Scientist: A binder for the bacterial phosphocarrier protein HPr has to cover greasy helical side chains while also satisfying the polar strand and loops beside them. What are we starting from?

The target: MIRKKFVINAKYGVHLRPAVRIYEAIKDSRSKVEIKKDDNVVDARSTLGIITLNILPGDTIEIIVNGPDEQEVIERLTNLIEYQRLGEEDDN

The starting nanobody, numbered sequentially along its chain: QVQLVESGGGLVQAGGSLRLSCAASGSTISTYAIGWYRQAPGKQRELVAVINGNGGTGYADSVEGRSTISSDNAKNTVYLQLSSLKPEDTAVYYCNAVRQFPSRGEPIESYWGQGTQVTVSS

Predicted structure:
């Protein structure tokens, strides 16, 4: 099981398109993936659940990955969230 | 507190189109994010499309360019238009409503319909 905290740097936080990108990044994984903000935890395969967390720029979230490919999953999510800024340049 | 009823499924030939409806009752859909999911036999339930109360939309890669999600708040209904249908689109399609602003520490409220069967023949 891997737990990693992220400070969200995407200009508009985690709205519909970033939430879909998170789902697409993990949909074929064999691991359980959860996203936690404050006291609320959602399944990362629930794109609607991610949206309801109302994740804004500067918010800290925790991603919890548990499964056989957990290391690959957390590396992929780290790249998406921190370096690609949830793909925000493609939204324009 | 929210009840969802899907309709509009059926048998359609490949290349055809369908419009699915998700009629909501018990609350207004504007306070929810609404999504369409599908599940084929032996497969995991997968995302198709999502819409929020502000009209923002998102689409899974598998249907992008072939689907449109929309809402009619006056009818309390969300629509999914599917076009250029393929046999691999055959599945039960479910709508899902999730309350956008849960109380701190409370489980996310999630409501599902019973589903509507879409069958695409070759």
């Amino acid at each position: 099981m891997i737990r990693k905290k992220f400070v969200i740097n995407a200009k508009y936080g985690v709205h519909l398109r970033p939430a879909v990108r998170i789902y697409e990044a993990i949909k074929d994984s064999r691991s359980k993936v959860e996203i936690k903000k404050d006291d609320n935890v959602v399944d990362a395969r629930s794109t609607l659940g991610i949206i309801t967390l109302n994740i804004l720029p500067g918010d800290t979230i925790e991603i919890i990955v548990n499964g056989p490919d957990e290391q690959e999953v957390i590396e992929r999510l780290t790249n998406l969230i921190e370096y690609q800024r949830l793909g925000e340049e493609d939204d324009n | 507190q929210v009840q969802l009823v899907e309709s509009g499924g059926g048998l359609v030939q490949a290349g055809g189109s369908l419009r699915l409806s998700c009629a909501a009752s018990g609350s207004t859909i504007s306070t929810y994010a609404i999504g369409w999911y599908r599940q084929a036999p032996g497969k995991q339930r997968e995302l198709v499309a999502v819409i929020n109360g502000n009209g923002g939309t998102g689409y899974a890669d598998s249907v992008e360019g072939r689907s449109t999600i929309s809402s009619d708040n006056a009818k309390n209904t969300v629509y999914l238009q599917l076009s250029s249908l393929k046999p691999e689109d055959t599945a039960v399609y479910y709508c899902n409503a999730v309350r956008q602003f849960p109380s701190r520490g409370e489980p996310i409220e999630s409501y599902w319909g019973q589903g509507t069967q879409v069958t695409v023949s070759s």

Colleague: Its CDR2 and CDR3 lie against target Leu16, Leu48 and Thr52, and CDR3 reaches on toward target Asn40 and Val42. All structures and outcomes here are computed by a predictive model, not measured.

Scientist: What does T57L/F101P do to the nanobody?

Colleague: Thr57 in CDR2 grazes target Leu16 and Arg17, while Phe101 in CDR3 rests on target Asn54. The modelled interaction gets stronger, making this variant the current lead. Leu57 only brushes Leu16 and Pro101 has no steady partner, but the pose shifts: binder Gln100 meets target Asn40, and binder Leu47 leaves target Val20 and Tyr23. Proline may reshape the loop, though either mutation could be responsible.

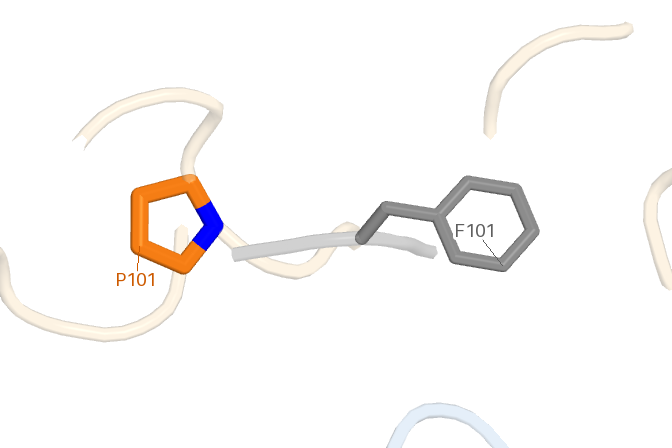
F101P, with the old binder laid onto the new pose and no target residue near enough to draw; close-ups show old side chains in gray, new ones in orange and target residues in blue. Dashes in these pictures mark polar contacts in a single prediction; the text counts only contacts that most of the models share.

Scientist: And V98F/P107D, both in CDR3?

Colleague: Val98 sits against target Leu48 and Thr52; Pro107 has no regular contact. Predicted affinity is much lower, and the model cannot place the binder reliably. A phenyl ring may be too large for the valine's space, though Asp107 could contribute.

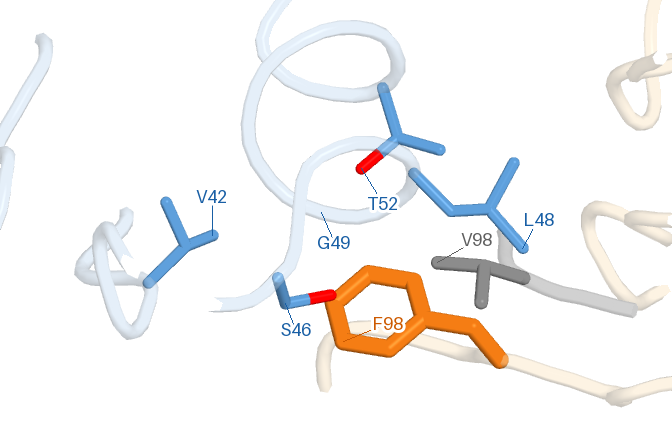
V98F with target Val42, Ser46, Leu48, Gly49 and Thr52.

Scientist: What about Y59R/R99W?

Colleague: Tyr59 in CDR2 skims target Leu16, and Arg99 in CDR3 skims target Thr52. The modelled interaction gets far weaker, with no dependable pose. Such light contacts do not explain the loss, although Arg59 might be repelled by target Arg17.

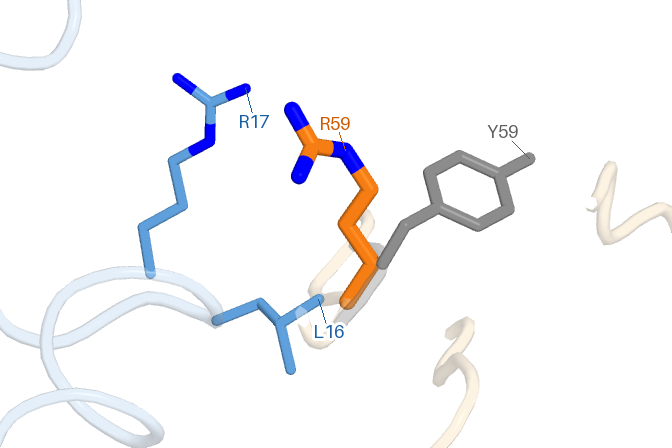
Y59R laid onto the earlier pose, with target Leu16 and Arg17.

Scientist: How does P107L/S110D fare?

Colleague: Neither CDR3 residue touches the target consistently beforehand. Predicted affinity is higher, and both mutations are carried forward. Leu107 still has no steady contact, while Asp110 just reaches target Ser46. A carboxylate can accept a hydrogen bond from serine, but removing the proline may also help the loop settle.

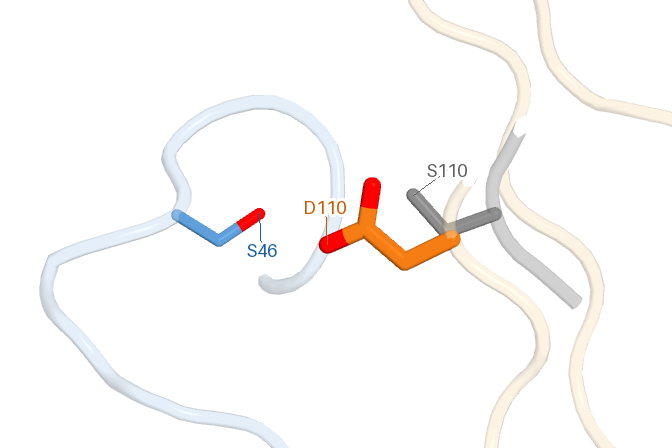
S110D with target Ser46.

Scientist: What happens with V50I/N96L?

Colleague: Val50 in CDR2 nestles against target Leu16 and Leu48, and Asn96 in CDR3 also meets Leu48. Predicted affinity falls sharply, and no convincing pose emerges. Added grease would seem to suit leucines, so I suspect there is too little room at one or both positions.

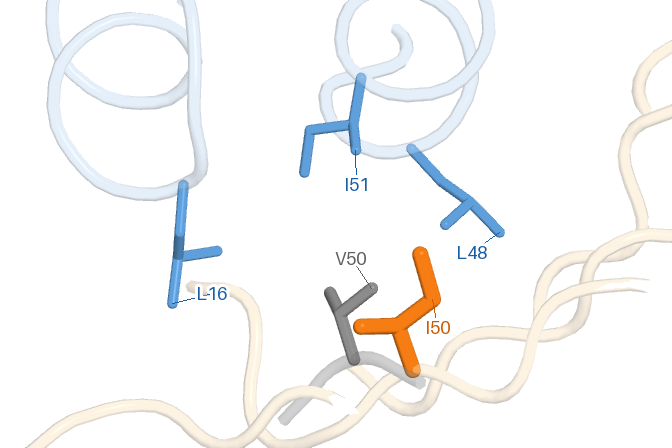
V50I with target Leu16, Leu48 and Ile51.

Scientist: And I34T/P101Q?

Colleague: Ile34 in CDR1 lightly touches target Leu48, and Pro101 now grazes target Asn40. The modelled interaction weakens. Thr34 keeps its light touch, Gln101 finds no steady partner, and binder Arg104 loses its packing against target Asp39. The loop may loosen without proline, or threonine may support the nanobody's core less well.

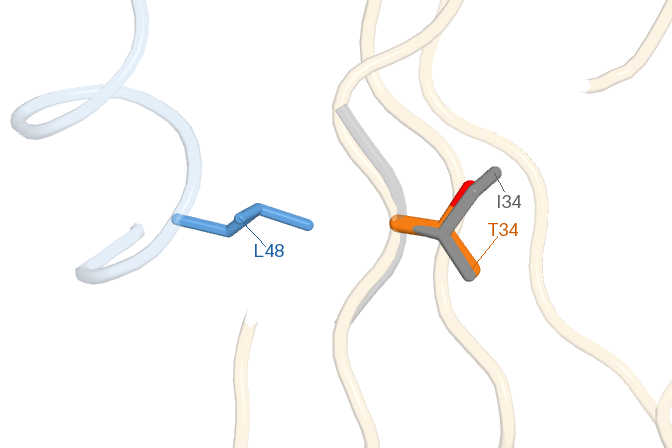
I34T with target Leu48.

Scientist: What comes of P101G/R104V?

Colleague: Pro101 brushes target Asn40, while Arg104 in CDR3 lies against target Asp39 and forms a salt bridge with it. This variant has much lower predicted affinity. Val104 still touches Asp39 but cannot pair with its charge, and Gly101 has no lasting contact. Both the lost charge pair and a floppier loop are plausible causes.

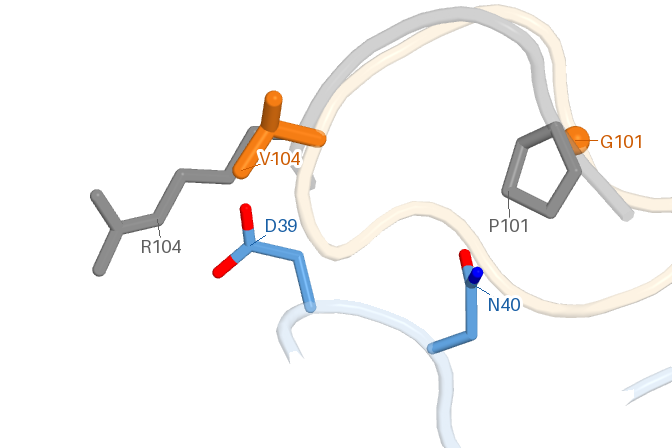
P101G/R104V with target Asp39 and Asn40.

Scientist: How about A33V/R104I?

Colleague: Ala33 in CDR1 rests on target Leu48, and Arg104 has its salt bridge to target Asp39. The modelled interaction becomes much weaker. Val33 adds contact with target Thr52, and binder Val50 gains target Ile51. However, Ile104 touches Asp39 without the salt bridge, and binder Tyr37 loses its hydrogen bond to the Leu48 backbone. The extra packing apparently cannot repay those polar losses.

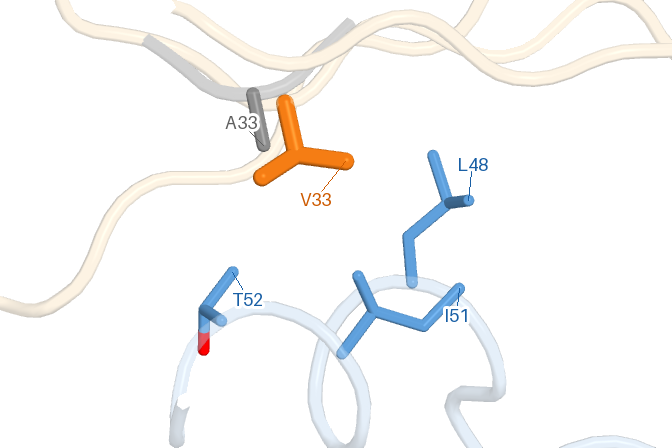
A33V with target Leu48, Ile51 and Thr52.

Scientist: What does N96D/D110P do?

Colleague: Asn96 lies against target Leu48, and Asp110 barely reaches target Ser46. Predicted affinity drops a long way. Asp96 stays on Leu48, probably a costly place for a charge, and Pro110 loses Ser46. Binder Pro102 and Gly105 gain contacts with target Asn40 and Asp39 respectively, but binder Gln100 loses Asn40 and its hydrogen bond to target Thr52.

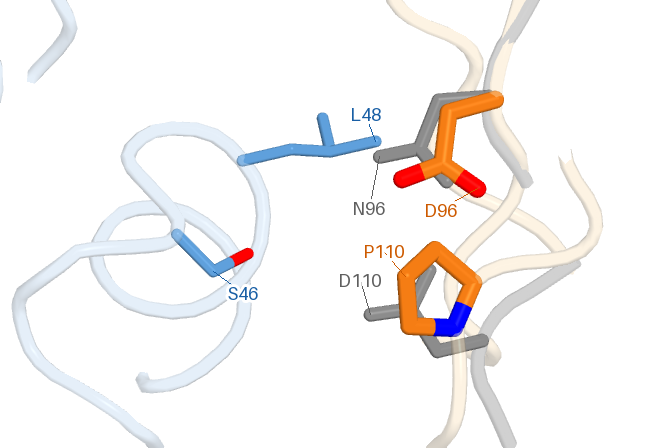
N96D/D110P with target Ser46 and Leu48.

Scientist: And P101H alone?

Colleague: The proline has only its glancing contact with target Asn40. The modelled interaction gets weaker, and His101 makes no steady contact. This isolates position 101 and suggests that proline matters largely by restraining the backbone.

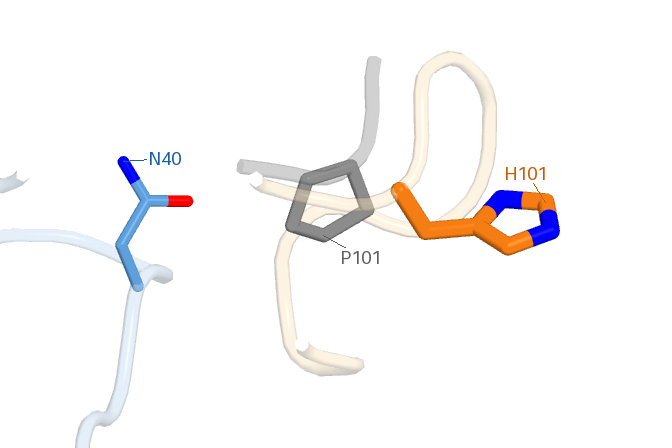
P101H with target Asn40.

Scientist: What about V50L/R104G?

Colleague: Val50 contacts target Leu16 and Leu48, and Arg104 pairs with target Asp39. Predicted affinity is far lower, and the pose is uncertain. This fits both a tight space at 50 and a useful charge at 104, without separating the two.

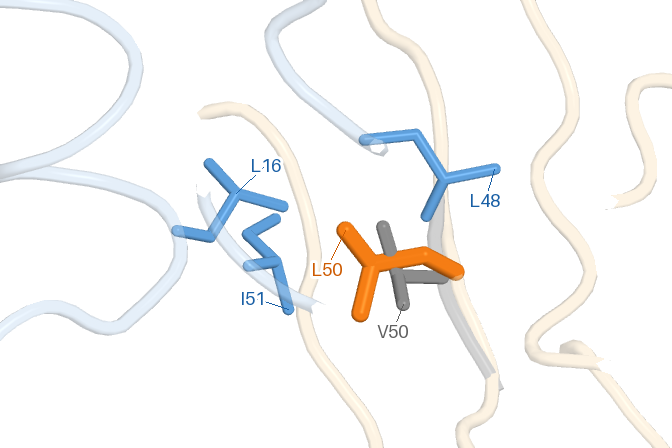
V50L laid onto the earlier pose, with target Leu16, Leu48 and Ile51.

Scientist: How does G58Q turn out?

Colleague: Gly58 in CDR2 hardly touches target Leu16. The modelled interaction strengthens, and this becomes the current lead. Gln58 lies against Leu16 and hydrogen-bonds to its backbone. The gain belongs to this one mutation, probably because glutamine supplies both reach and a polar tip.

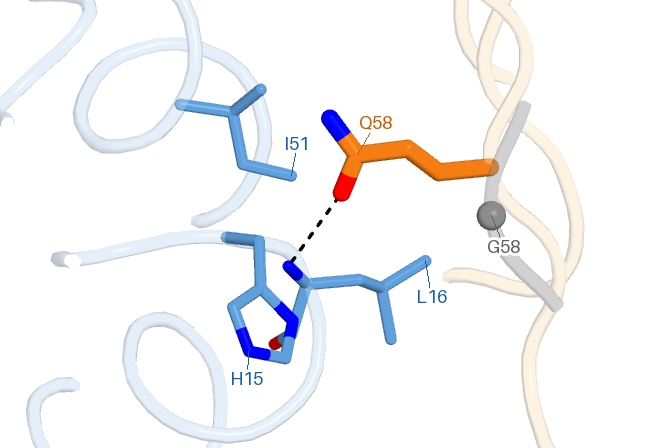
G58Q with target His15, Leu16 and Ile51.

Scientist: And P102R/I108L in CDR3?

Colleague: Pro102 rests on target Asn40, and Ile108 on target Val41 and Val42. Predicted affinity rises, so both join the current lead. Arg102 only skims Asn40, while Leu108 keeps Val42 and forms a backbone-to-backbone hydrogen bond with Val41, as does binder Glu106. Binder Ala33 and Val50 also gain target Thr52 and Ile51 respectively. The loop seems to pair better with the target's strand.

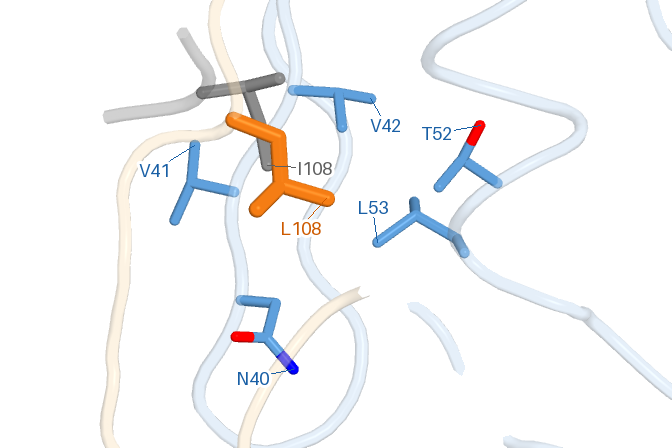
I108L with target Asn40, Val41, Val42, Thr52 and Leu53.

Scientist: What does R102S do from there?

Colleague: Arg102 has just that faint contact with target Asn40. Predicted affinity is essentially unchanged, so the current lead stays. Ser102 adds a hydrogen bond to Asn40 involving backbone, and binder Leu108 picks up Asn40 too, with no net benefit. Arginine itself looks dispensable here.

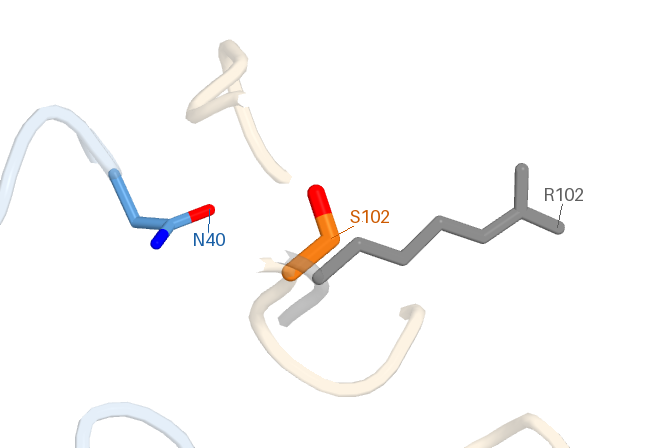
R102S with target Asn40.

Scientist: How about I34M/E106Y?

Colleague: Ile34 grazes target Leu48, while the Glu106 backbone hydrogen-bonds to the backbones of target Asp39 and Val41. The modelled interaction is weaker. Met34 still grazes Leu48, but Tyr106 merely brushes Asp39, Asn40 and Val41. Binder Asp110 loses a hydrogen bond to target Ser46, though binder Tyr37 gains one to the backbone of target Thr47. Disturbed strand pairing is a likely cause, but Met34 may share the blame.

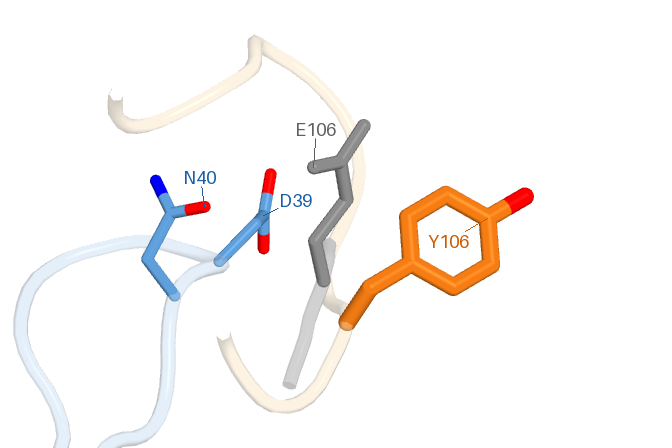
E106Y with target Asp39 and Asn40.

Scientist: And G35D/L108V?

Colleague: Gly35 in CDR1 just touches target Leu48; Leu108 bonds to the backbone of target Val41 and covers Val42. Predicted affinity is much lower, with no trustworthy pose. Aspartate may force bulk and charge against Leu48, and the shorter valine may cover Val42 poorly.

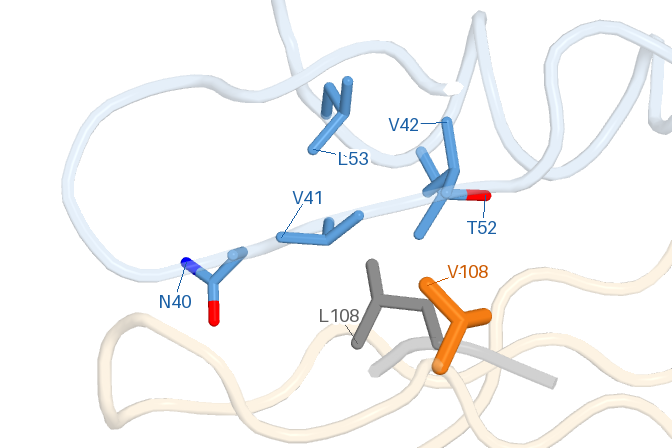
L108V laid onto the earlier pose, with target Asn40, Val41, Val42, Thr52 and Leu53.

Scientist: What happens with R102S/S103R?

Colleague: Arg102 skims target Asn40, and Ser103 has no regular partner. The modelled interaction stays about the same, and the current lead is kept. Arg103 now skims Asn40 while Ser102 makes no steady contact, suggesting that these side chains contribute little.

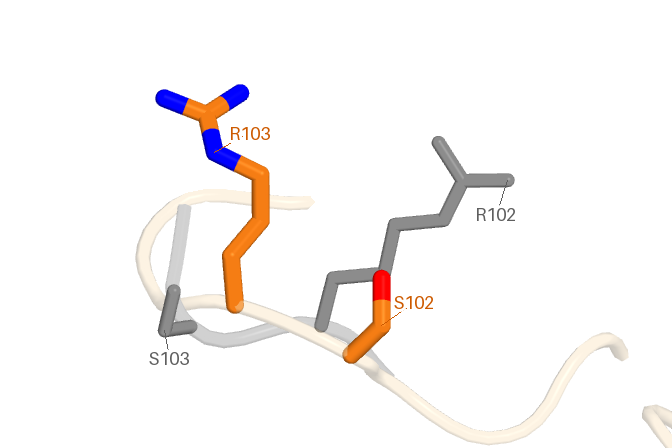
R102S/S103R, with no target residue close enough to draw.

Scientist: What about I34M/P101F?

Colleague: Ile34 brushes target Leu48, and Pro101 by now sits against target Asn40 and Thr52. Predicted affinity goes down. Met34 keeps the light contact, but Phe101 has no stable one. Binder Ala33 loses Thr52, and binder Glu106 and Leu107 lose their hold on target Val41. That fits proline organizing the loop, although methionine's effect is never isolated.

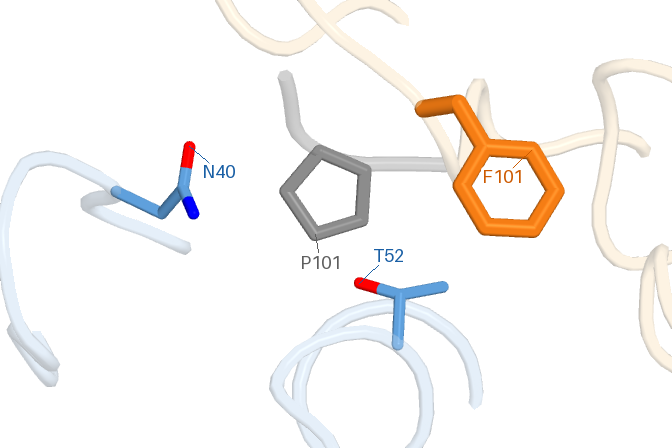
P101F with target Asn40 and Thr52.

Scientist: And Q58Y/R99T?

Colleague: Gln58 lies against target His15 and Leu16 and bonds to the Leu16 backbone, while Arg99 grazes target Thr52. The modelled interaction gets far weaker, and the binder has no reliable placement. A rigid tyrosine probably cannot reproduce glutamine's bond, but Arg99 may matter too, since both variants replacing it fare badly.

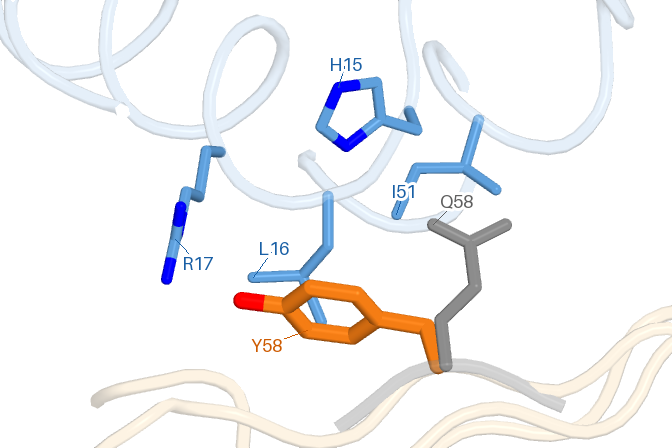
Q58Y laid onto the earlier pose, with target His15, Leu16, Arg17 and Ile51.

Scientist: Which design is best overall?

Colleague: The one carrying T57L/G58Q/F101P/P102R/P107L/I108L/S110D. Its predicted affinity is far higher than at the start, and its interface is modelled with confidence.

The final sequence: QVQLVESGGGLVQAGGSLRLSCAASGSTISTYAIGWYRQAPGKQRELVAVINGNGGLQYADSVEGRSTISSDNAKNTVYLQLSSLKPEDTAVYYCNAVRQPRSRGELLEDYWGQGTQVTVSS

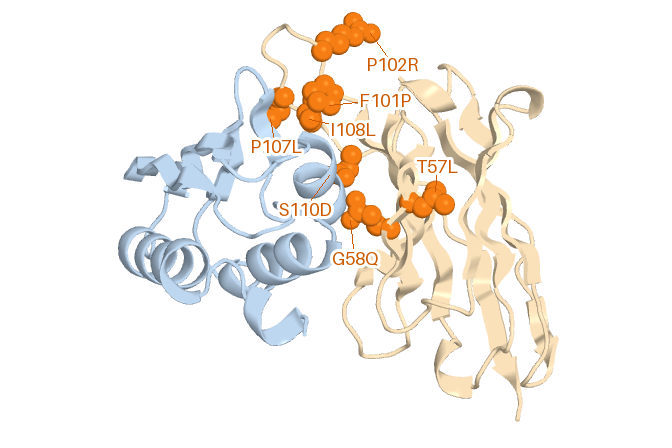
The final complex, with the target in pale blue, the binder in pale orange and side chains that differ from the start as orange spheres.

Scientist: So what does this target want from a binder?

Colleague: The predictions favor compact, uncharged side chains around target Leu48, Ile51 and Thr52, supplied by binder Ala33, Val50, Asn96 and Val98. Along the target's strand, they favor a CDR3 shaped by Pro101, with Glu106 and Leu108 pairing backbone to backbone and Leu107 and Leu108 covering target Val41 and Val42.

Polar groups suit places where they have partners: binder Gln58 with the backbone of target Leu16, and Asp110 with target Ser46. The nanobody framework adds Tyr37 bonding to the backbone of target Leu48, Gln44 to target Lys27, and Asp61 pairing with target Arg17, while its Leu47 covers target Leu16 and Thr47.

The predictions argue against extra bulk or negative charge beside Leu48, replacing Pro101, or disrupting the strand pairing. They also favor keeping binder Arg99 and Arg104, though neither is a main contact in the final model. Apart from Pro101, these cautions rest on paired mutations and are less certain.